Interviewer: The target is the abasic site processing protein from Hyphomicrobiales.

Its sequence is: MCGRFAMTSPPEATRRFFGYLEQPNFPPRYNIAPTQPVPIVRGRFDADHRLERCFDLVRWEFLPRFAKDPRNFPLIINARAETLLEKPSFAAAFRRRRCLFIADAFYEWRREAGSRGRGARPYLFRRADGAPLALGGIWESWCGPNGEELDTACIITTAANGSTAAIHDRLPAIIARESFETWLCPDEATTEAALSQLRPPENDALEFFAIGPEVNKAANDYKELQEPVAGAAPPSAPAQQDDPPQQLLF

The starting minibinder is: MEELIREFNRLAAQIAVKRQEYIAGKDNEFGMDYLEAYLDKNEEAIVVFFEIEDKAIEEAKNQ

Designer: All structures and binding outcomes here are computed predictions, with no assay behind them.

Interviewer: What does Y to I at position 22 of the binder do?

Designer: Predicted affinity stays about the same, so the starting design is retained. Y22, on the binder's first helix, rests against target P34 and T35, while isoleucine finds no lasting partner. Elsewhere, binder M32 picks up target M1. The aromatic ring seems dispensable here, at least when its replacement is hydrophobic.

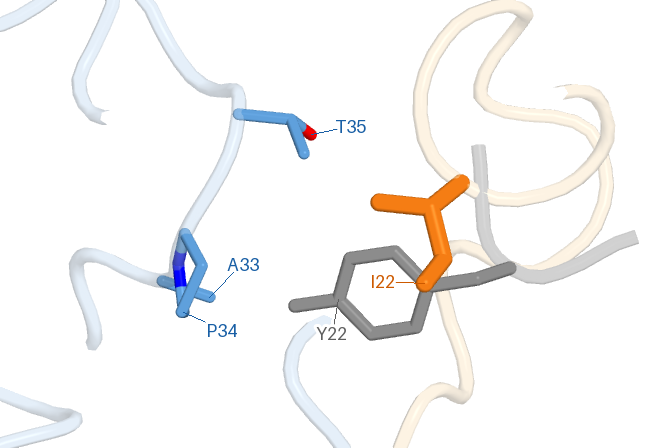
Y to I at binder position 22, with the old side chain gray, the new one orange and target A33, P34 and T35 blue. In every panel, a dashed line is a polar contact in that particular model; a bond that most other predictions lack is treated as absent in the text.

Interviewer: What about M to L at position 32, together with E to R at position 43?

Designer: Predicted affinity decreases sharply. Both sit on the binder's second helix, where M32 lies against target W109 and E43 only grazes target Q246 and L248. The variant has no reliable bound structure. Branched leucine might fit the tryptophan less well than flexible methionine, but the charge reversal could also be responsible.

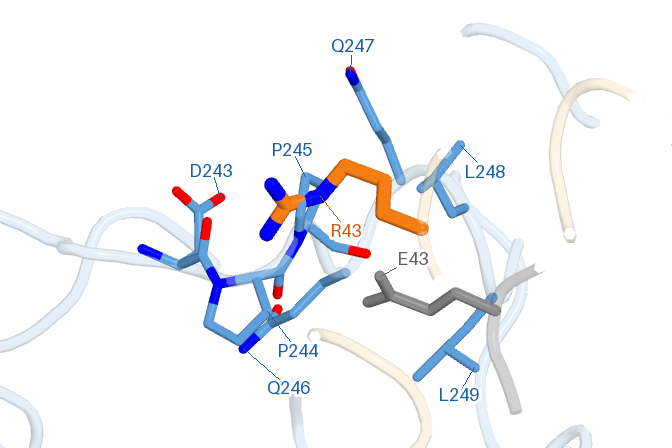
E to R at position 43, overlaid on the earlier design's pose beside target D243 through L249.

Interviewer: And N to F at position 42?

Designer: That brings a large decrease in predicted affinity. N42, on the binder's second helix, nestles against target P74 and L75 and hydrogen bonds to the L75 backbone. The variant cannot be placed with confidence. A phenylalanine side chain cannot make that bond, and its ring is probably too bulky so near the target's main chain.

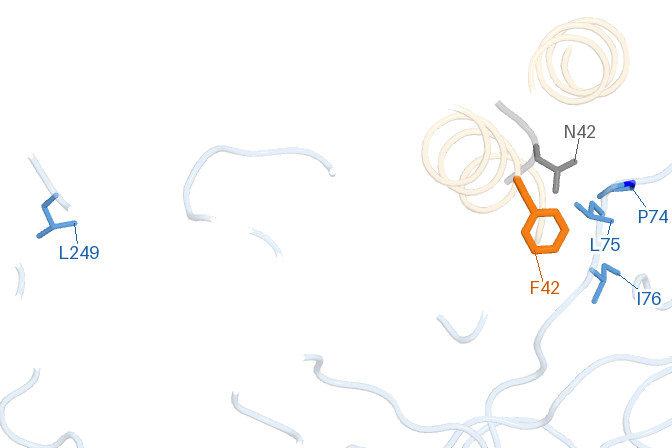
N to F at position 42, with target P74, L75, I76 and L249.

Interviewer: How does R to E at position 19 fare alongside I to Y at position 23?

Designer: Predicted affinity decreases greatly. On the binder's first helix, R19 forms a salt bridge with target E61, though it also lies near positive target R59, and I23 touches target T35. No dependable pose emerges for the variant. Glutamate could repel target E61, and tyrosine could crowd its neighbours, but their effects cannot be separated.

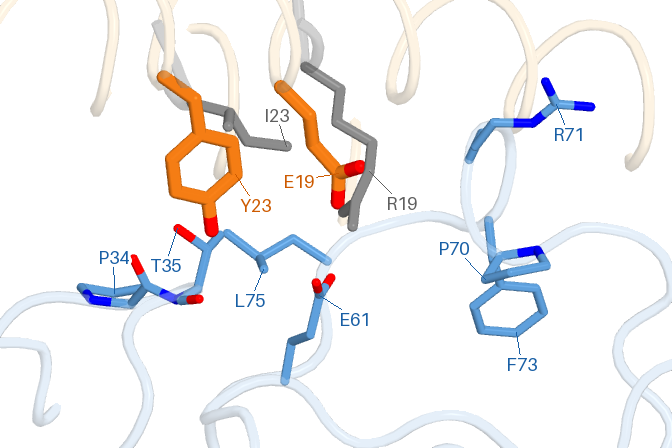
R to E at position 19 and I to Y at position 23, overlaid on the earlier pose near target T35, E61, R71 and L75.

Interviewer: What happens with F to V at position 8?

Designer: Predicted affinity decreases. F8, early in the binder's first helix, lies against target F73 and P74, whose rings suit an aromatic partner. Valine is also hydrophobic but probably too short to cover them. That is an inference, since this variant's placement is uncertain.

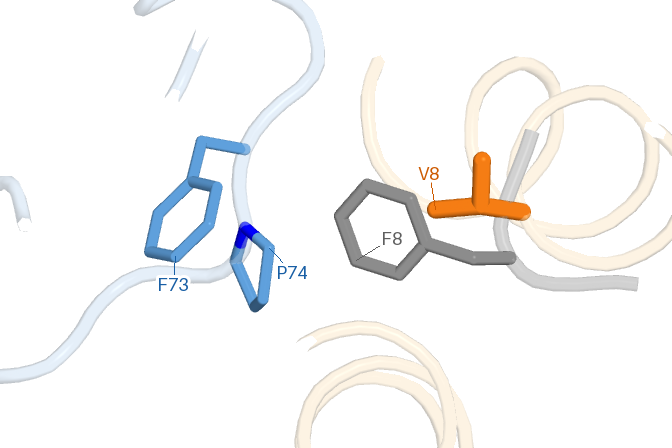
F to V at position 8, beside target F73 and P74.

Interviewer: Suppose L to S at position 39 is paired with E to D at position 53?

Designer: The decrease in predicted affinity is large. On the binder's second helix, L39 meets target M1, while E53 sits against target P88 and S89, hydrogen bonding to the serine's backbone and side chain. There is no trustworthy model of the new contacts. Serine offers less hydrophobic surface, and aspartate, one carbon shorter, may not reach those bonds. Either could matter.

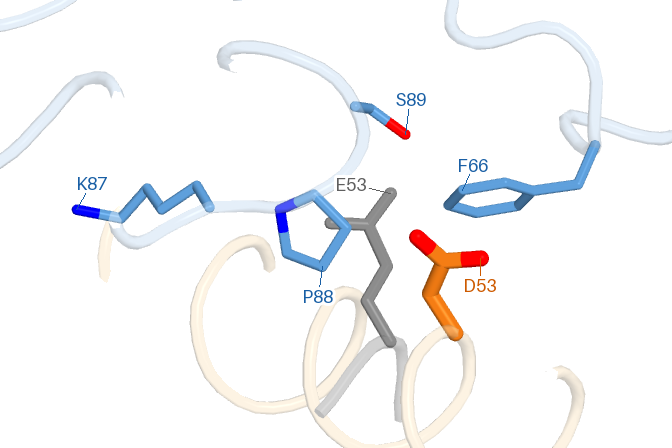
E to D at position 53, with target F66, K87, P88 and S89.

Interviewer: What of N to I at position 28 with N to M at position 42?

Designer: Predicted affinity decreases steeply. N28, in the binder's connecting loop, touches target K217 and hydrogen bonds to the backbone of target A218. Both substitutions replace an amide that bonds to the target's main chain with a nonpolar group. Losing those bonds is a plausible cause, although the variant yields no clear pose and neither substitution is isolated.

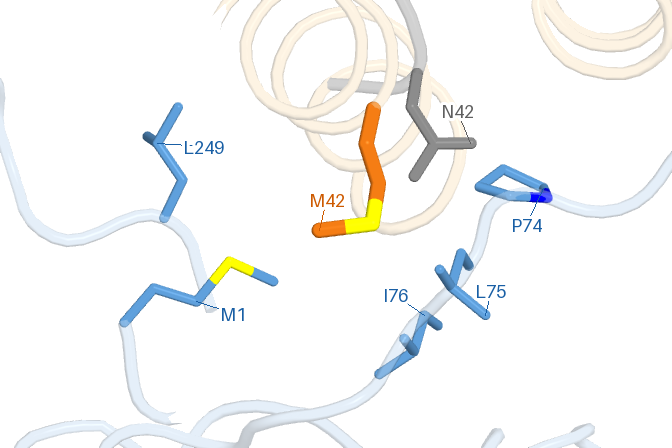
N to M at position 42, among target M1, P74, L75, I76 and L249.

Interviewer: How about Y to E at position 22?

Designer: Here predicted affinity decreases strongly, and no convincing complex is modelled. Isoleucine is tolerated at this position, so losing the ring cannot be the whole explanation. More likely, a charged group is costly beside target P34 and T35, where it may shed water without finding an opposite charge.

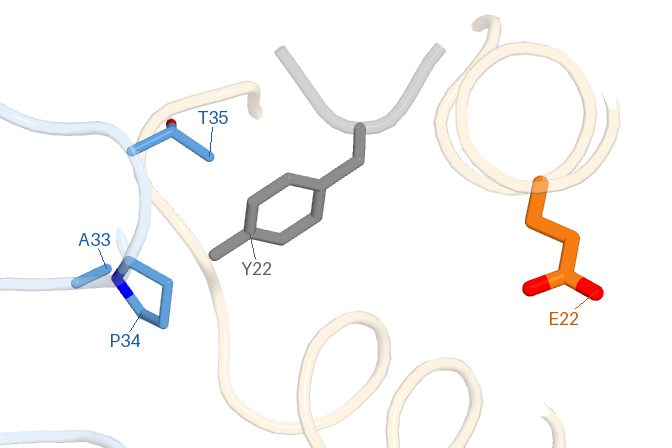
Y to E at position 22, overlaid on the earlier pose by target A33, P34 and T35.

Interviewer: And F to T at position 49, plus I to V at position 57?

Designer: Together they decrease predicted affinity by a wide margin, leaving the start as the best design so far. Late in the binder's second helix, F49 covers target P64 and F73, and I57 meets target P88. Both replacements are smaller, which probably thins the hydrophobic contact. Without a reliable structure or separate variants, the blame stays unassigned.

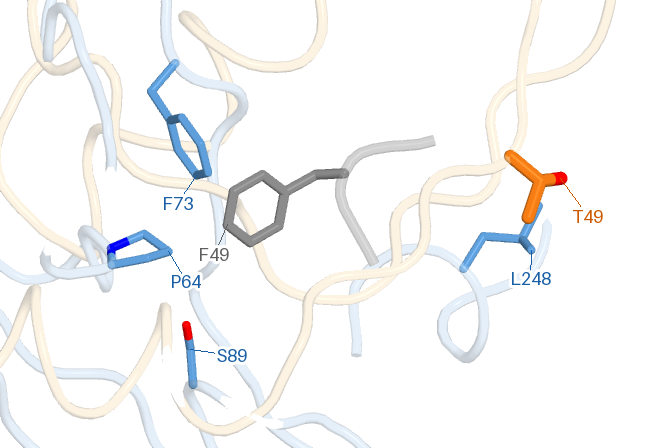
F to T at position 49, overlaid on the earlier pose with target P64, F73, S89 and L248.

Interviewer: What comes of E to W at position 43 with I to L at position 46?

Designer: Predicted affinity increases, making this the best design so far. Where binder E43 only skims the target's tail, W43 lies against its Q246, L249 and F250. Binder L46 keeps isoleucine's contacts with target P74 and I76 and adds F250, while binder M32 gains target M1. Broader hydrophobic contact with the tail may explain the gain, through either substitution or both.

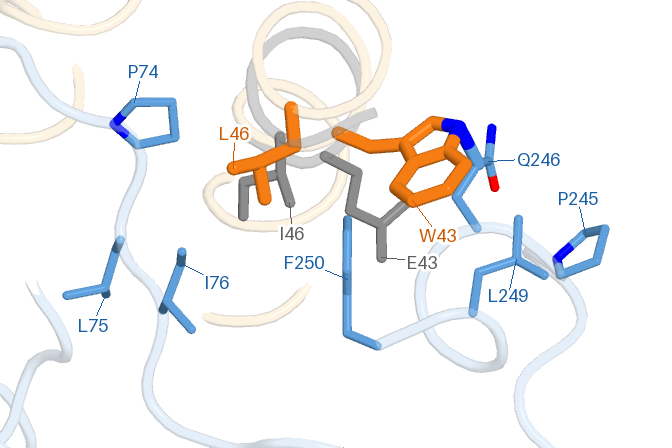
E to W at position 43 and I to L at position 46, with target P74, I76, Q246, L249 and F250.

Interviewer: From there, what about N to T at position 28 and W to E at position 43?

Designer: Predicted affinity increases greatly, so the best design so far now carries T28 and L46, with E43 restored. Binder T28 only brushes target N216 and K217, giving up asparagine's bonds to the backbone of target A218 and A219. E43 keeps none of tryptophan's contacts. Binder K26 gains contact and a backbone hydrogen bond with target A218, and binder I15 reaches target N72. However, binder D27 loses its salt bridge to target R4, and binder M32 and L35 leave target M1. The loop may settle more favorably, but the contacts do not explain so large a gain.

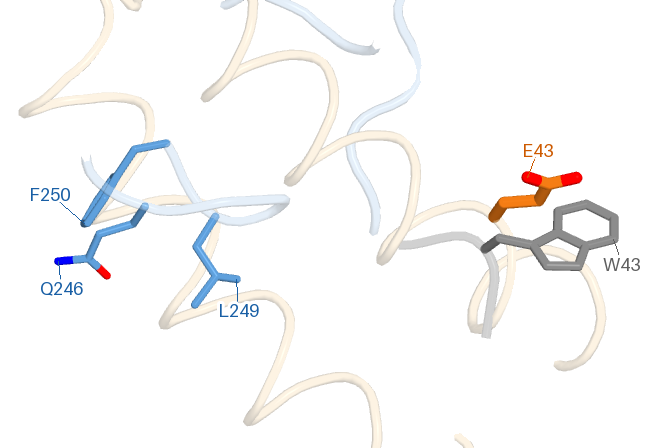
W to E at position 43, near target Q246, L249 and F250.

Interviewer: What follows from F to W at position 30 and E to R at position 53?

Designer: The pair decreases predicted affinity and is dropped. In the binder's loop, W30 keeps phenylalanine's contact with target R118, adds P244 and P245, and hydrogen bonds to Q241. Binder R53 retains target F66 but loses P88 and the bonds to S89. Despite some gains elsewhere, binder F8 parts from target F73 and P74, and binder F49 from target P64. Those losses may outweigh the additions, though neither substitution is tested alone.

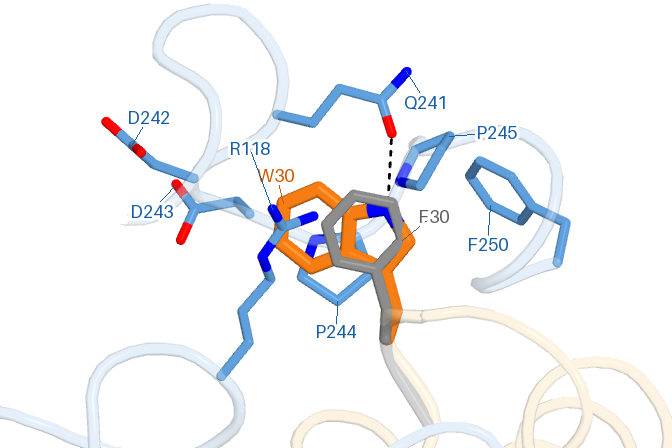
F to W at position 30, with target R118, Q241, P244 and P245.

Interviewer: What does I to F at position 23 do?

Designer: It decreases predicted affinity sharply. Binder I23 hardly reaches target T35 in this design, whereas phenylalanine presses against both T35 and L75. Meanwhile, binder A12 and I15 lose target N72, and binder Y22 loses a hydrogen bond to the backbone of target P34. The bigger ring may gain local contact by pushing the first helix out of place.

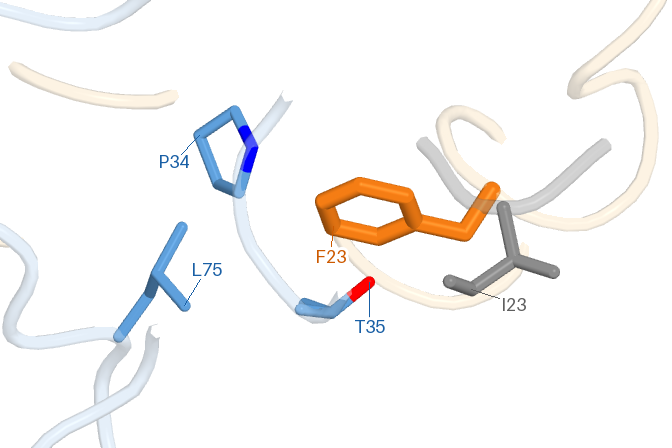
I to F at position 23, beside target P34, T35 and L75.

Interviewer: And F to L at position 30?

Designer: Predicted affinity is essentially unchanged, and F30 stays. Its ring lies against target R118, while leucine makes no consistent contact. Aromatic rings often pair well with arginine, but this pairing appears to contribute little.

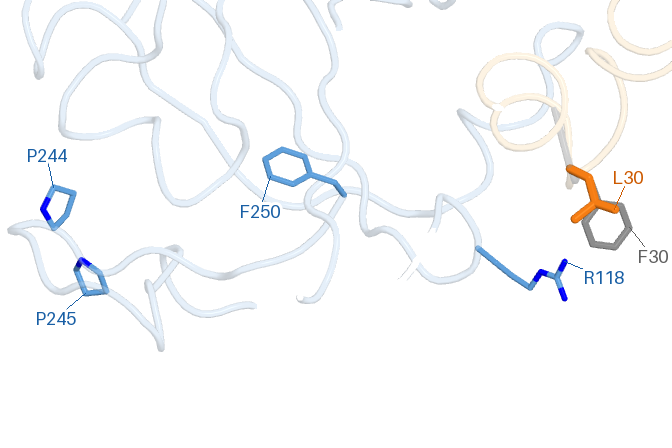
F to L at position 30, near target R118, P244, P245 and F250.

Interviewer: How does D to F at position 33 compare?

Designer: Predicted affinity holds level, so the substitution is not kept. D33, near the start of the binder's second helix, just brushes target G117 and R118, and phenylalanine settles against nothing. This side chain probably sits at the margin of the interface.

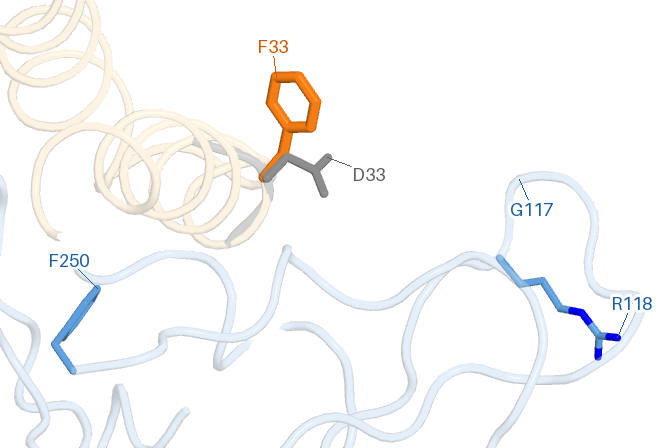
D to F at position 33, with target G117, R118 and F250.

Interviewer: What about N to S at position 42?

Designer: Predicted affinity increases, and serine is carried forward. Like asparagine, it touches target P74 and L75 and hydrogen bonds to the L75 backbone. Binder I15 also gains target F73. A smaller polar group may let the helices seat more closely while preserving the bond, which fits the poor predictions for the variants with phenylalanine or methionine here.

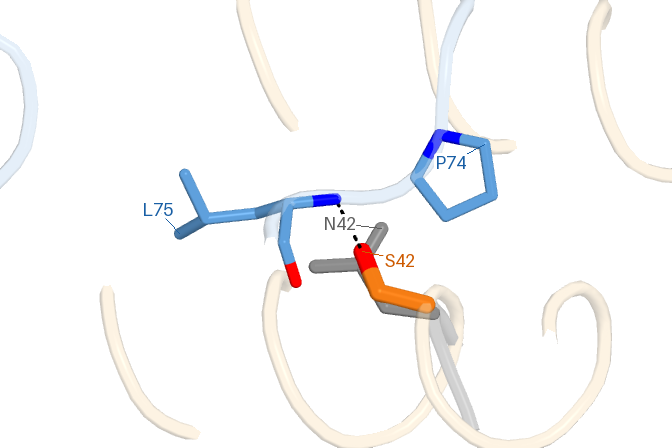
N to S at position 42, beside target P74 and L75.

Interviewer: Which design is best overall?

Designer: The one combining N to T at position 28, N to S at position 42 and I to L at position 46. Its predicted affinity is far above the start's, and its interface is modelled with confidence.

Its sequence is: MEELIREFNRLAAQIAVKRQEYIAGKDTEFGMDYLEAYLDKSEEALVVFFEIEDKAIEEAKNQ

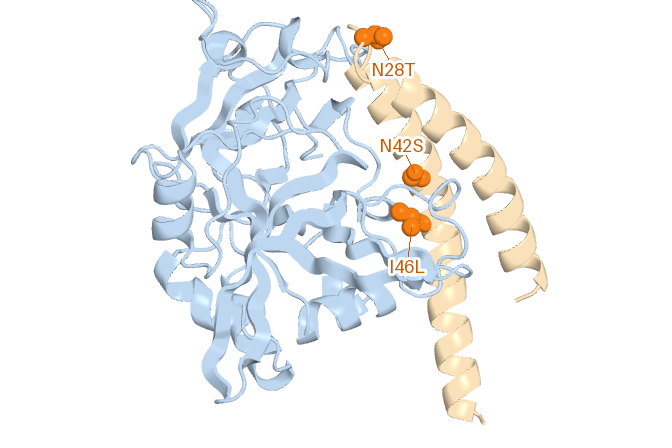
The final complex, with the target pale blue, the binder pale orange and side chains that differ from the start as orange spheres.

Interviewer: So what does this target want from a binder?

Designer: The predictions favor hydrophobic cover over the target loop from F73 to I76, supplied by binder F8, I15, Y38, L46 and F49, with a large ring preferred to valine at position 8. Within that patch, they favor a small hydrogen-bonding side chain at position 42, facing the backbone of target L75.

They also support keeping binder R19 for target E61, binder E53 for target S89, and binder M32 and L39 for target W109 and M1. That evidence comes from paired substitutions, as does the case for binder T28, L46 and F49.

Binder positions 30 and 33 look tolerant, and position 22 accepts tyrosine or isoleucine. The predictions argue against a negative charge at position 22 and aromatic bulk at positions 23 and 42.